User: How can an antibody grip a surface that mixes exposed aromatic rings with acidic, basic and amide side chains? My target is the AraC family regulator of the 4-hydroxyphenylacetate 3-monooxygenase operon from Paraglaciecola polaris.

Target: MKKNETFEQFRQLIEHHYIEHWSVSDYASQIGMTESKLYALCKKMTDQTPSKIIQQRLLIEAKRNLVYTIKPINVIAYELGFQDPAYFSRFFNQQTGISARDFRRRHQV

Starting Fv: VH: QVQLQQSGAELVRPGTSVKISCKASGYTLTSRILGWVKQRPGHGLEWIGDIDTSLDLINYNEKFKGKATLTADTSSSTAYMQLSSLTSEDSAVYFCATWNRDDFYWGQGTTLTVSS VL: DIQMTQSSSSFSVSLGDRTTITCKASEDIDNELAWFQQKPGNAPRLLISGASTLQTGVPSRFSGSGSGKDYTLSITSLQTEDVATYYCQQKESSPLTFGGGTKLEIK

Structure prediction before any mutation:
């Protein structure tokens, strides 16, 4: 399978499983390759690790929910597969540098 | 059946390090957070930190940064906590635990005694 | 950090009586509260999640209630096997924090 086709397969798997919090190992196994090969593929195609790409997909959806819905933050956390709101809040702050509540306040339409 | 099996009791000297293991069964280690809790007599329960092997994220209670180091080996379904520069304040029972929205499972605990 | 305060460290209750254990958070935790039971020599056991959701296998005489900052664990018709220490825990904000515990004894 060409590298572009394999990378697209990885992206499609993320779309189906990102809220399940699949590991890099889970994705690699499903594609039929080692984690090391998946790492090398992601670095070549995007200059990012597989974990970073997965984290970005979760972050995009978190931002979408914060901006375009009035859902409580704990509901957003659980719908995105986080085990508790405290973990979601740490994730969001690590990724953006600000709290989910502050992000919503600044950007909500 | 979710089960967490911890390594046995440790008796160690101050200034050394110890590594406590927590073997998970009945679920995939990557599907849940695995965390660690300290319990000293008369001090209740303290969250130390947790590891998410699916997102490659580790979170520490600020109180335990520099004291505890969390790692995991997904191929053996085993999480580890290393405690460094041990003092008598580190003598406690240490639990691993795993949880999601609706549940919370505990290991049996590992007693650490730091004695000069 | 969200401080979890259990106002009583211990108290004695007669068999068959109703008792309540309270837990106060320093900030609103939006029902992200759990109750654990711990007997000597054992790991804690989850009784209640989400402030009020009774866990499978926990006797129906246990219940949880509350909102905002103020939460309660109730035990109706106290039994001898309910002698234990009870802890609340919040999962709303990092770090995860526990109450100091309430030890329940039989008169």
């Amino acid at each position: 399978m060409k590298k572009n086709e394999t990378f697209e397969q990885f992206r499609q798997l993320i779309e189906h499983h990102y809220i399940e919090h699949w590991s890099v190992s889970d994705y690699a196994s499903q594609i039929g390759m080692t984690e090391s090969k998946l790492y090398a593929l992601c670095k070549k195609m995007t200059d990012q690790t597989p974990s970073k790409i997965i984290q970005q997909r979760l972050l995009i959806e978190a931002k979408r929910n914060l901006v375009y819905t009035i859902k409580p933050i704990n509901v957003i956390a659980y719908e995105l597969g986080f085990q508790d709101p405290a973990y979601f809040s740490r994730f969001f702050n690590q990724q953006t540098g600000i709290s989910a509540r502050d992000f919503r306040r600044r950007h909500q339409v | 059946q979710v089960q967490l099996q911890q390594s046995g009791a440790e008796l160690v000297r101050p200034g050394t390090s110890v590594k406590i293991s927590c073997k998970a069964s009945g679920y995939t280690l990557t599907s849940r957070i695995l965390g660690w809790v300290k319990q000293r007599p008369g001090h209740g329960l303290e969250w130390i930190g947790d590891i998410d092997t699916s997102l490659d994220l580790i979170n520490y209670n600020e109180k335990f940064k520099g004291k505890a180091t969390l790692t995991a080996d997904t191929s053996s379904s085993t999480a580890y906590m290393q405690l460094s520069s041990l003092t008598s304040e580190d003598s406690a029972v240490y639990f691993c635990a795993t949880w999601n929205r609706d549940d919370f499972y505990w290991g049996q605990g590992t007693t650490l005694t730091v004695s000069s | 950090d969200i401080q979890m305060t259990q106002s009583s460290s211990s108290f004695s209750v007669s068999l068959g009586d109703r008792t309540t254990i309270t837990c106060k958070a320093s900030e609103d935790i939006d029902n992200e509260l759990a109750w654990f039971q711990q007997k000597p020599g054992n790991a804690p056991r989850l009784l209640i999640s989400g402030a009020s959701t009774l866990q499978t296998g926990v006797p129906s005489r246990f219940s949880g209630s509350g909102s905002g900052k103020d939460y309660t664990l109730s035990i109706t018709s106290l039994q001898t096997e309910d002698v234990a220490t009870y802890y609340c825990q919040q999962k709303e904000s990092s770090p995860l924090t526990f109450g100091g515990g309430t030890k329940l004894e039989i008169k």

Expert: It has to cover the rings while finding partners for the polar groups it buries. All structures and outcomes here are computed predictions, not measurements, and real binding may differ. Numbering runs sequentially along each chain, and each round starts from the best design so far, the parent.

User: Round 1 makes VH Arg32→Tyr, Asp52→Ile, Asn59→Glu and Arg101→Gln. On the target, the old residues respectively graze Gln83, hydrogen-bond to Tyr87, hydrogen-bond to Arg90 and Gln94, and rest against Tyr78. What happens?

Expert: Computed binding goes down sharply, and no reliable complex emerges. Isoleucine cannot keep the hydrogen bond to target Tyr87, though any of the replacements could contribute.

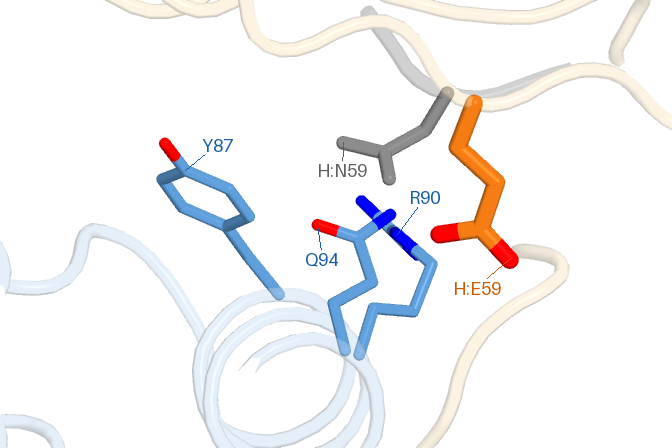
VH Asn59→Glu overlaid on the parent's pose near target Tyr87, Arg90 and Gln94, with the old side chain gray, the new orange and the target blue. Each close-up shows one of several predicted models, with close polar atoms joined by dashes; only those that persist from model to model count as bonds in the text.

User: VH Ser54 hydrogen-bonds to the backbone of target His21 and lies against target Ser23. What about Ser54→Pro?

Expert: Predicted binding is weaker, and the pose is uncertain. Proline lacks the hydroxyl and restricts the backbone, either of which could unsettle this loop.

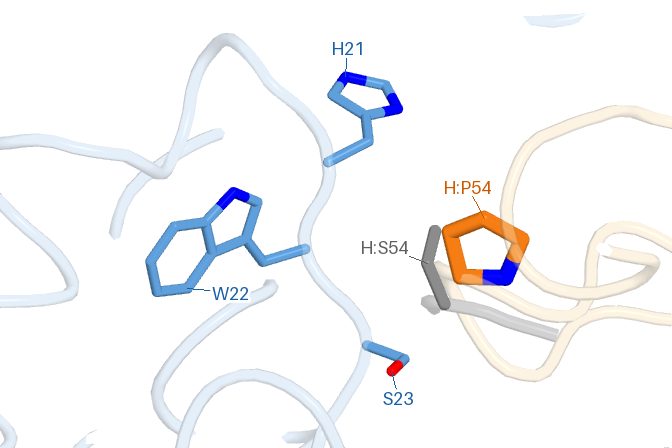
VH Ser54→Pro near target His21, Trp22 and Ser23.

User: And VH Trp99→Asn, where tryptophan hydrogen-bonds to target Asp84?

Expert: Predicted affinity is much lower, with no dependable placement. Asparagine can also donate a hydrogen bond, but is probably too short to reach the carboxylate.

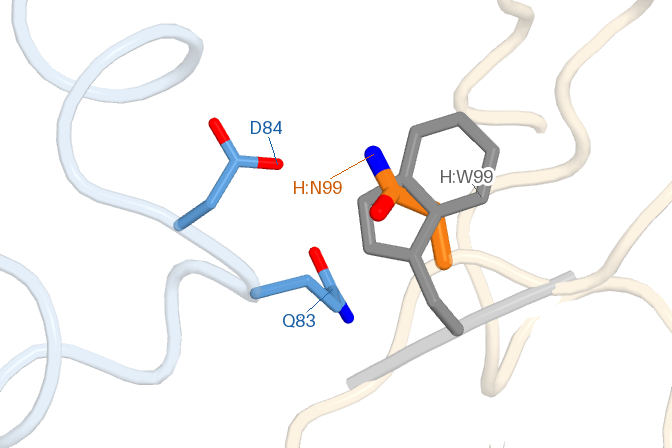
VH Trp99→Asn on the parent's pose, near target Gln83 and Asp84.

User: VH Ile33 sits against target Gln83 and Tyr87. How does Ile33→Arg fare?

Expert: It is expected to be a far weaker binder. Its contacts are unresolved, but a long cation may fit poorly in a packed spot near target Arg90.

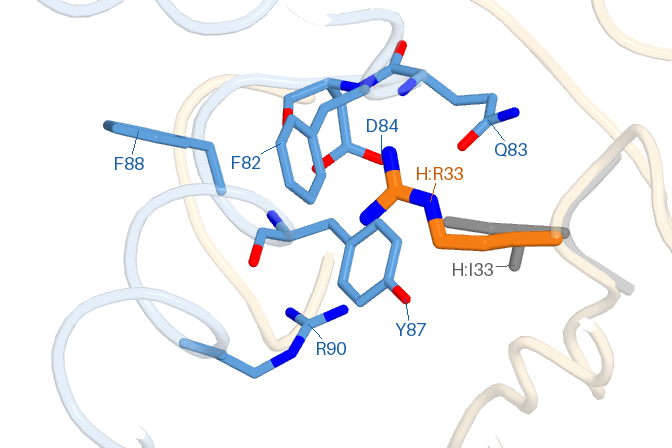
VH Ile33→Arg on the parent's pose, near target Gln83, Tyr87 and Arg90.

User: VL Ser93 only brushes target Ala86. What does Ser93→Gln do?

Expert: Computed binding goes up, and this becomes the parent. Glutamine still brushes target Ala86 and just reaches target Arg101, contacts too light to explain the gain.

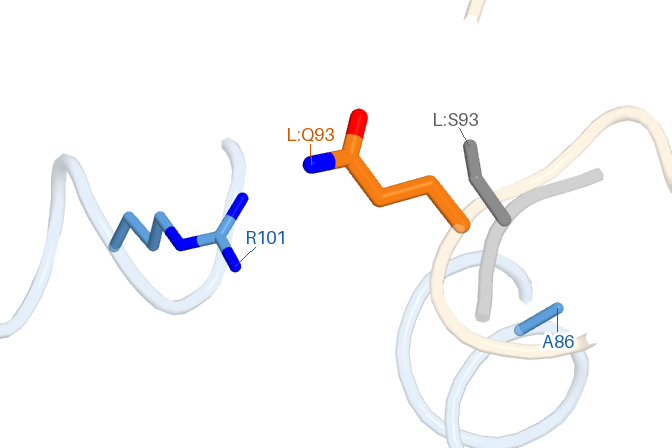
VL Ser93→Gln near target Ala86 and Arg101.

User: Round 6 combines VH Arg32→Tyr, VH Leu57→Phe and VL Ser94→Ile. In this parent, the arginine grazes target Gln83, the leucine meets target Phe91 and the serine leans on target Arg90. The result?

Expert: Predicted binding is much weaker, without a trustworthy pose. The bulkier phenylalanine and isoleucine might crowd the target helix, but their effects are not isolated.

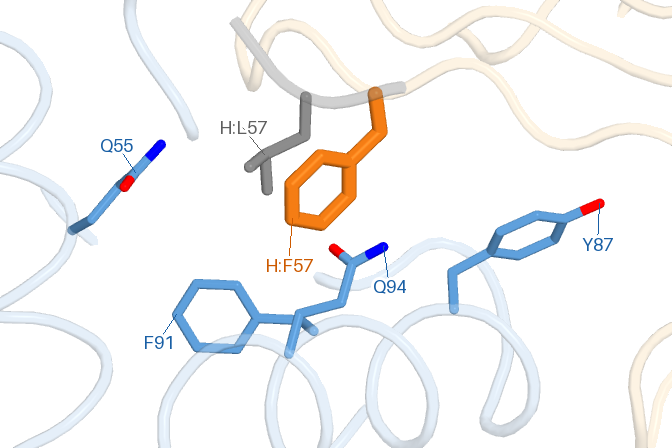
VH Leu57→Phe near target Gln55, Tyr87, Phe91 and Gln94.

User: VL Glu92 forms a salt bridge with target Arg101 and a backbone-to-backbone hydrogen bond with target Ala86. What about Glu92→Trp?

Expert: Predicted affinity is far lower, and the antibody's position is unclear. In this parent, the ring may gain too little to repay the lost salt bridge.

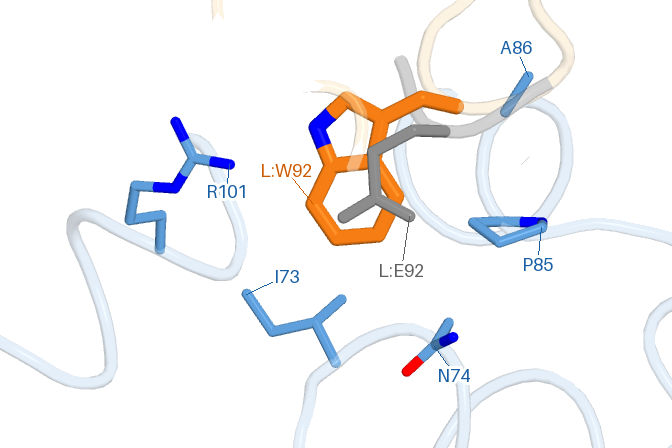
VL Glu92→Trp near target Asn74, Pro85, Ala86 and Arg101.

User: Round 8 makes VH Asp56→Thr, VH Arg101→Trp and VL Ser94→Asp. The old aspartate skims target Ser51 and Gln55, the arginine rests on target Tyr78 and shares a backbone hydrogen bond with target Gln83, and the serine contacts target Arg90. What follows?

Expert: Computed binding goes down steeply, leaving no credible structure to inspect. An aspartate near target Arg90 looks complementary, but its effect cannot be separated from the others.

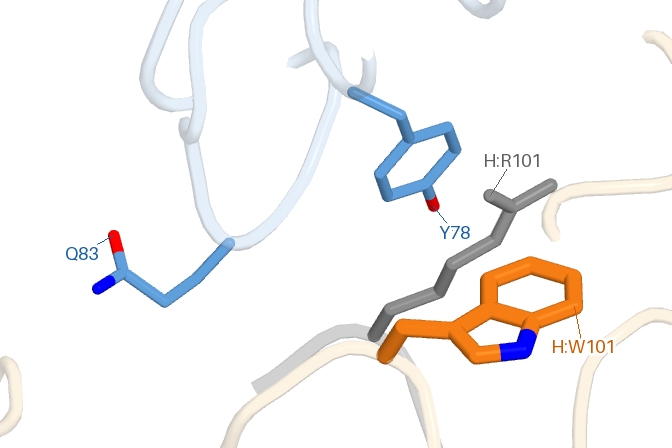
VH Arg101→Trp on the parent's pose, near target Tyr78 and Gln83.

User: What about VH Ile33→Leu, Asp52→Gln and Leu57→Gln? On the target, the old residues respectively press against Gln83 and Tyr87, hydrogen-bond to Tyr87, and contact Phe91.

Expert: This is expected to be a much weaker binder, with no settled pose. The glutamines could disturb the bond to target Tyr87 and the nonpolar cover on target Phe91.

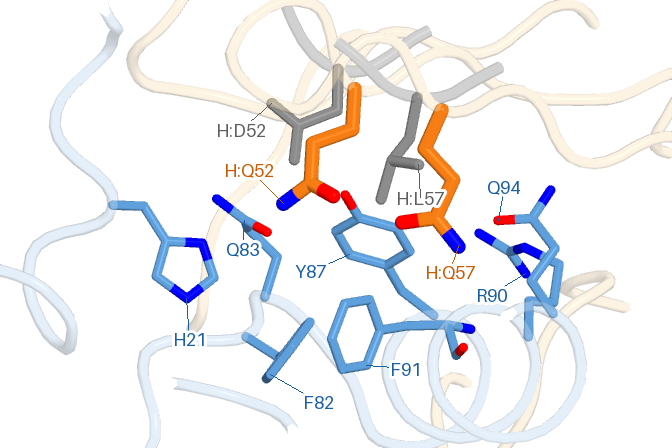
VH Asp52→Gln and Leu57→Gln on the parent's pose, near target Tyr87, Arg90 and Phe91.

User: Round 10 brings VH Asp50→Asn, Trp99→Leu and Asn100→Thr, plus VL Ser94→Gly. In order, the old residues form a salt bridge with target Arg90, hydrogen-bond to target Asp84, touch target Gln83 and touch target Arg90. How does it do?

Expert: Predicted binding is far weaker, and the new contacts cannot be trusted. Removing both a charge partner and a hydrogen-bond donor is a plausible cause.

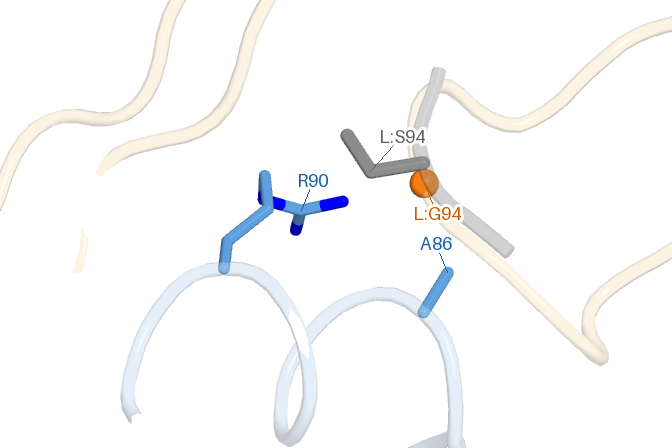
VL Ser94→Gly on the parent's pose, near target Ala86 and Arg90.

User: Round 11 brings VH Ser31→Arg, Ile33→Leu and Trp99→Arg, plus VL Glu92→Trp. In order, the old residues graze target Gln83, contact target Gln83 and Tyr87, hydrogen-bond to target Asp84, and pair with target Arg101 and the Ala86 backbone. What happens?

Expert: Predicted affinity is much higher, and all four replacements enter the parent. VH Arg99 forms a salt bridge with target Asp84. VH Arg31 lies along target Glu20 and hydrogen-bonds to its backbone, while its own backbone bonds to target Gln83. VH Leu33 preserves the earlier packing. VL Trp92 gives up the salt bridge but keeps the backbone bond and covers target Asn74 and Pro85.

Since that tryptophan is unfavorable alone, its effect apparently depends on its companions. The arginines may hold the antibody where the ring can settle, but no single replacement can take the credit.

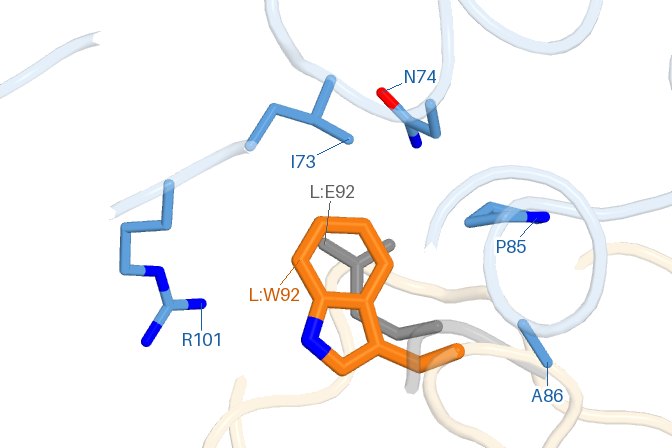
VL Glu92→Trp near target Ile73, Asn74, Pro85, Ala86 and Arg101.

User: Next are VH Ile58→Thr, VH Arg101→Lys and VL Gln93→Asp. The isoleucine skims target Gln94, the arginine rests on target Tyr78 and the glutamine brushes target Ala86. The outcome?

Expert: Predicted binding is stronger, and all three carry forward. VL Asp93 hydrogen-bonds to target Ser89, the VH Thr58 backbone bonds to target Gln94, and VH Lys101 stays on target Tyr78. Elsewhere, VH Leu55 gains contact with target His21 as VH Ser54 leaves target Ser23. The new hydrogen bonds may account for the gain.

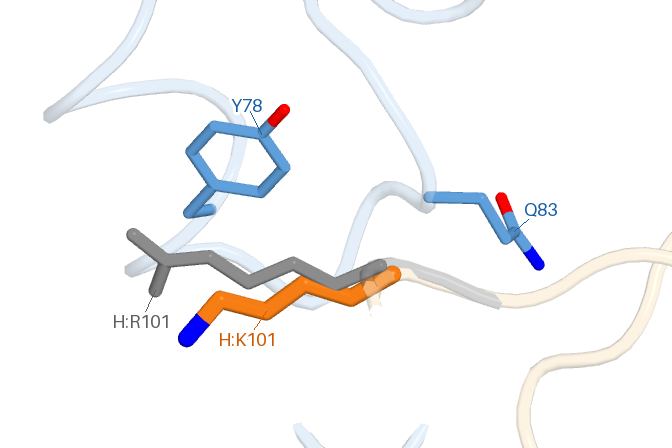
VH Arg101→Lys near target Tyr78 and Gln83.

User: Round 13 makes VH Asp56→Val and Leu57→Val, with VL Ser94→Asn and Leu96→Val. On the target, the first skims Ser51 and Gln55, the second meets Gln55 and Phe91, and both VL residues touch Ala86, the leucine only lightly. What then?

Expert: Computed binding goes down a long way, with no reliable arrangement. Valine may fall short of target Phe91, among several possible causes.

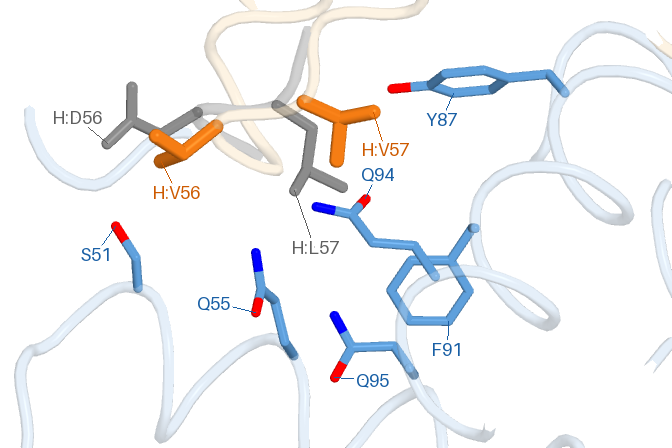
VH Leu57→Val and Asp56→Val near target Ser51, Gln55 and Phe91.

User: VH Asn100 now only grazes target Gln83. What does Asn100→Leu do?

Expert: Predicted affinity is much lower. Leucine grazes the same residue, but VH Asn59 loses its bond to target Gln94, VH Leu55 trades target His21 for Phe91, and VH Arg31 picks up target Trp22. The local contact does not explain the drop; perhaps asparagine supports the loop's shape.

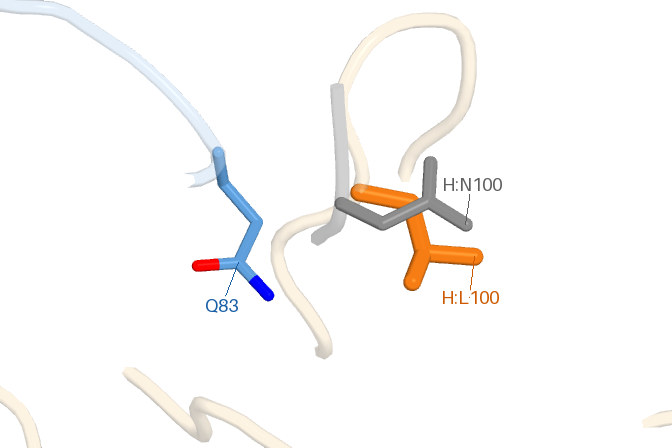
VH Asn100→Leu near target Gln83.

User: VH Asn59 lies against target Tyr87 and Arg90 and hydrogen-bonds to target Gln94. And Asn59→Lys?

Expert: The variant is expected to be a far weaker binder. Lysine keeps the contacts with target Gln94 and Arg90 but loses Tyr87, and VH Leu55 again leaves target His21. A positive charge beside target Arg90 is probably costly.

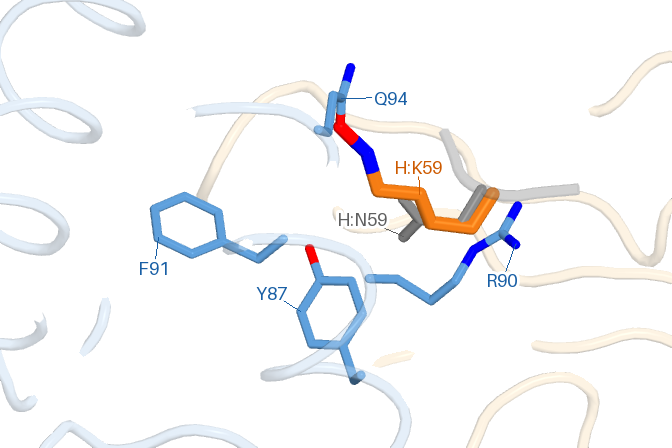
VH Asn59→Lys near target Tyr87, Arg90, Phe91 and Gln94.

User: Round 16 combines VH Thr53→Ile, Asp56→Glu and Leu57→Pro with VL Asp30→Lys. On the target, the old residues respectively brush Ser23, skim Ser51 and Gln55, contact Gln55 and Phe91, and hydrogen-bond to Asn74. How does that fare?

Expert: Predicted binding is much weaker, and the pose is unresolved. Proline could distort the VH loop, and lysine cannot accept a hydrogen bond as aspartate can.

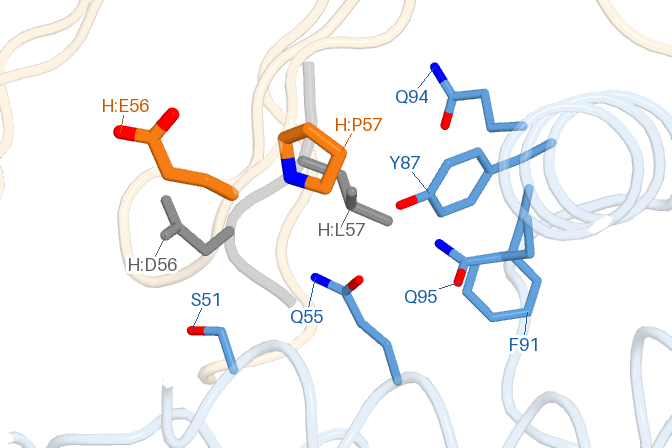
VH Leu57→Pro and Asp56→Glu on the parent's pose, near target Ser51, Gln55 and Phe91.

User: What about VH Arg32→Lys with VL Glu32→Asp and Asp93→Gly? The arginine grazes target Gln83, the glutamate hydrogen-bonds to target Asn74 and Tyr78 while lying against Tyr78 and Pro85, and the old aspartate bonds to target Ser89.

Expert: Computed binding goes down sharply. VL Asp32 keeps the hydrogen bonds but no longer packs against target Tyr78, VL Gly93 loses the bond to target Ser89, and VH Lys32 still grazes target Gln83. Either VL loss could matter, as could VH Leu57 slipping off target Gln55.

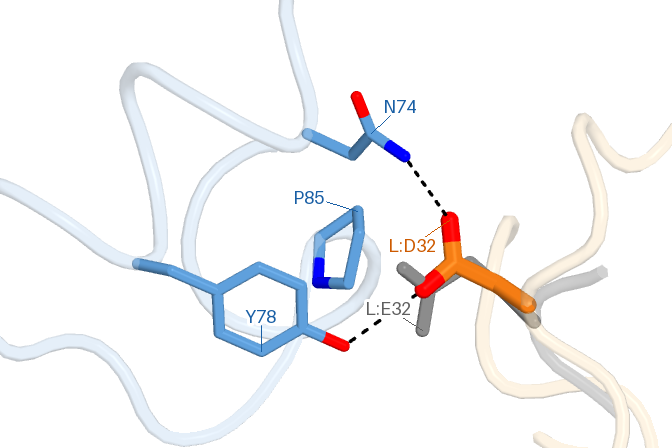
VL Glu32→Asp near target Asn74, Tyr78 and Pro85.

User: VH Arg99 forms a salt bridge with target Asp84. What does Arg99→Gly do?

Expert: Predicted affinity is far lower. Glycine's backbone bonds to target Gln83, and VH Asp50 regains a salt bridge with target Arg90, but these apparently cannot replace the pairing with target Asp84. As with asparagine here, reach seems to matter.

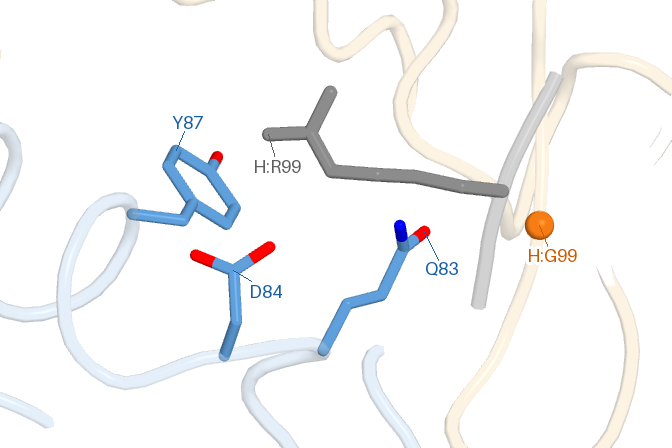
VH Arg99→Gly near target Gln83, Asp84 and Tyr87.

User: Which design comes out best, and what does this target want?

Expert: The round 12 design, which is expected to be a much stronger binder than the start. It carries VH Ser31→Arg, Ile33→Leu, Ile58→Thr, Trp99→Arg and Arg101→Lys, with VL Glu92→Trp and Ser93→Asp.

Final Fv: VH: QVQLQQSGAELVRPGTSVKISCKASGYTLTRRLLGWVKQRPGHGLEWIGDIDTSLDLTNYNEKFKGKATLTADTSSSTAYMQLSSLTSEDSAVYFCATRNKDDFYWGQGTTLTVSS VL: DIQMTQSSSSFSVSLGDRTTITCKASEDIDNELAWFQQKPGNAPRLLISGASTLQTGVPSRFSGSGSGKDYTLSITSLQTEDVATYYCQQKWDSPLTFGGGTKLEIK

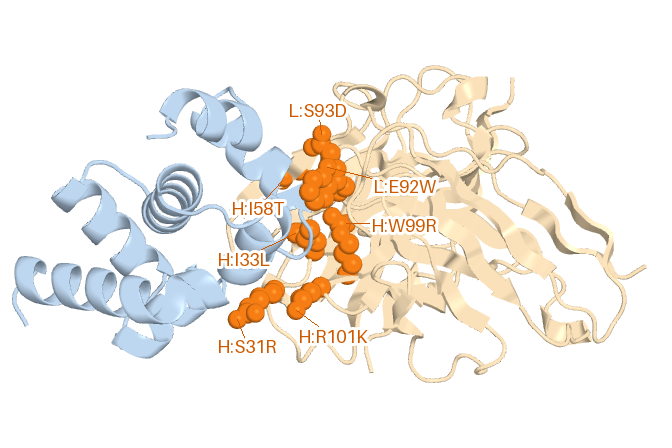
The final complex, with the target pale blue, the binder pale orange and side chains that differ from the start as orange spheres.

The predictions favor a long hydrogen-bond donor at VH 99, arginine in the best design, reaching target Asp84. Around target Tyr87 and Phe91, they favor aliphatic side chains at VH 33 and 57, with VH Asp52 and Asn59 supplying hydrogen bonds. VH Arg31 and Ser54 hold the target backbone from Ile19 to His21, and VH Asn100 is preferred to leucine despite its light contact.

On VL, the favored set is Glu32 reaching target Tyr78, Asp30 bonding to target Asn74 and Asp93 bonding to target Ser89. VL Trp92 over target Pro85 is favored only alongside its accompanying VH replacements.

The predictions argue against positive charge at VH 33 or 59, proline at VH 54 and short side chains at VH 99. Replacing VH Leu57 or VL Ser94 also looks risky, though that evidence comes only from combined replacements.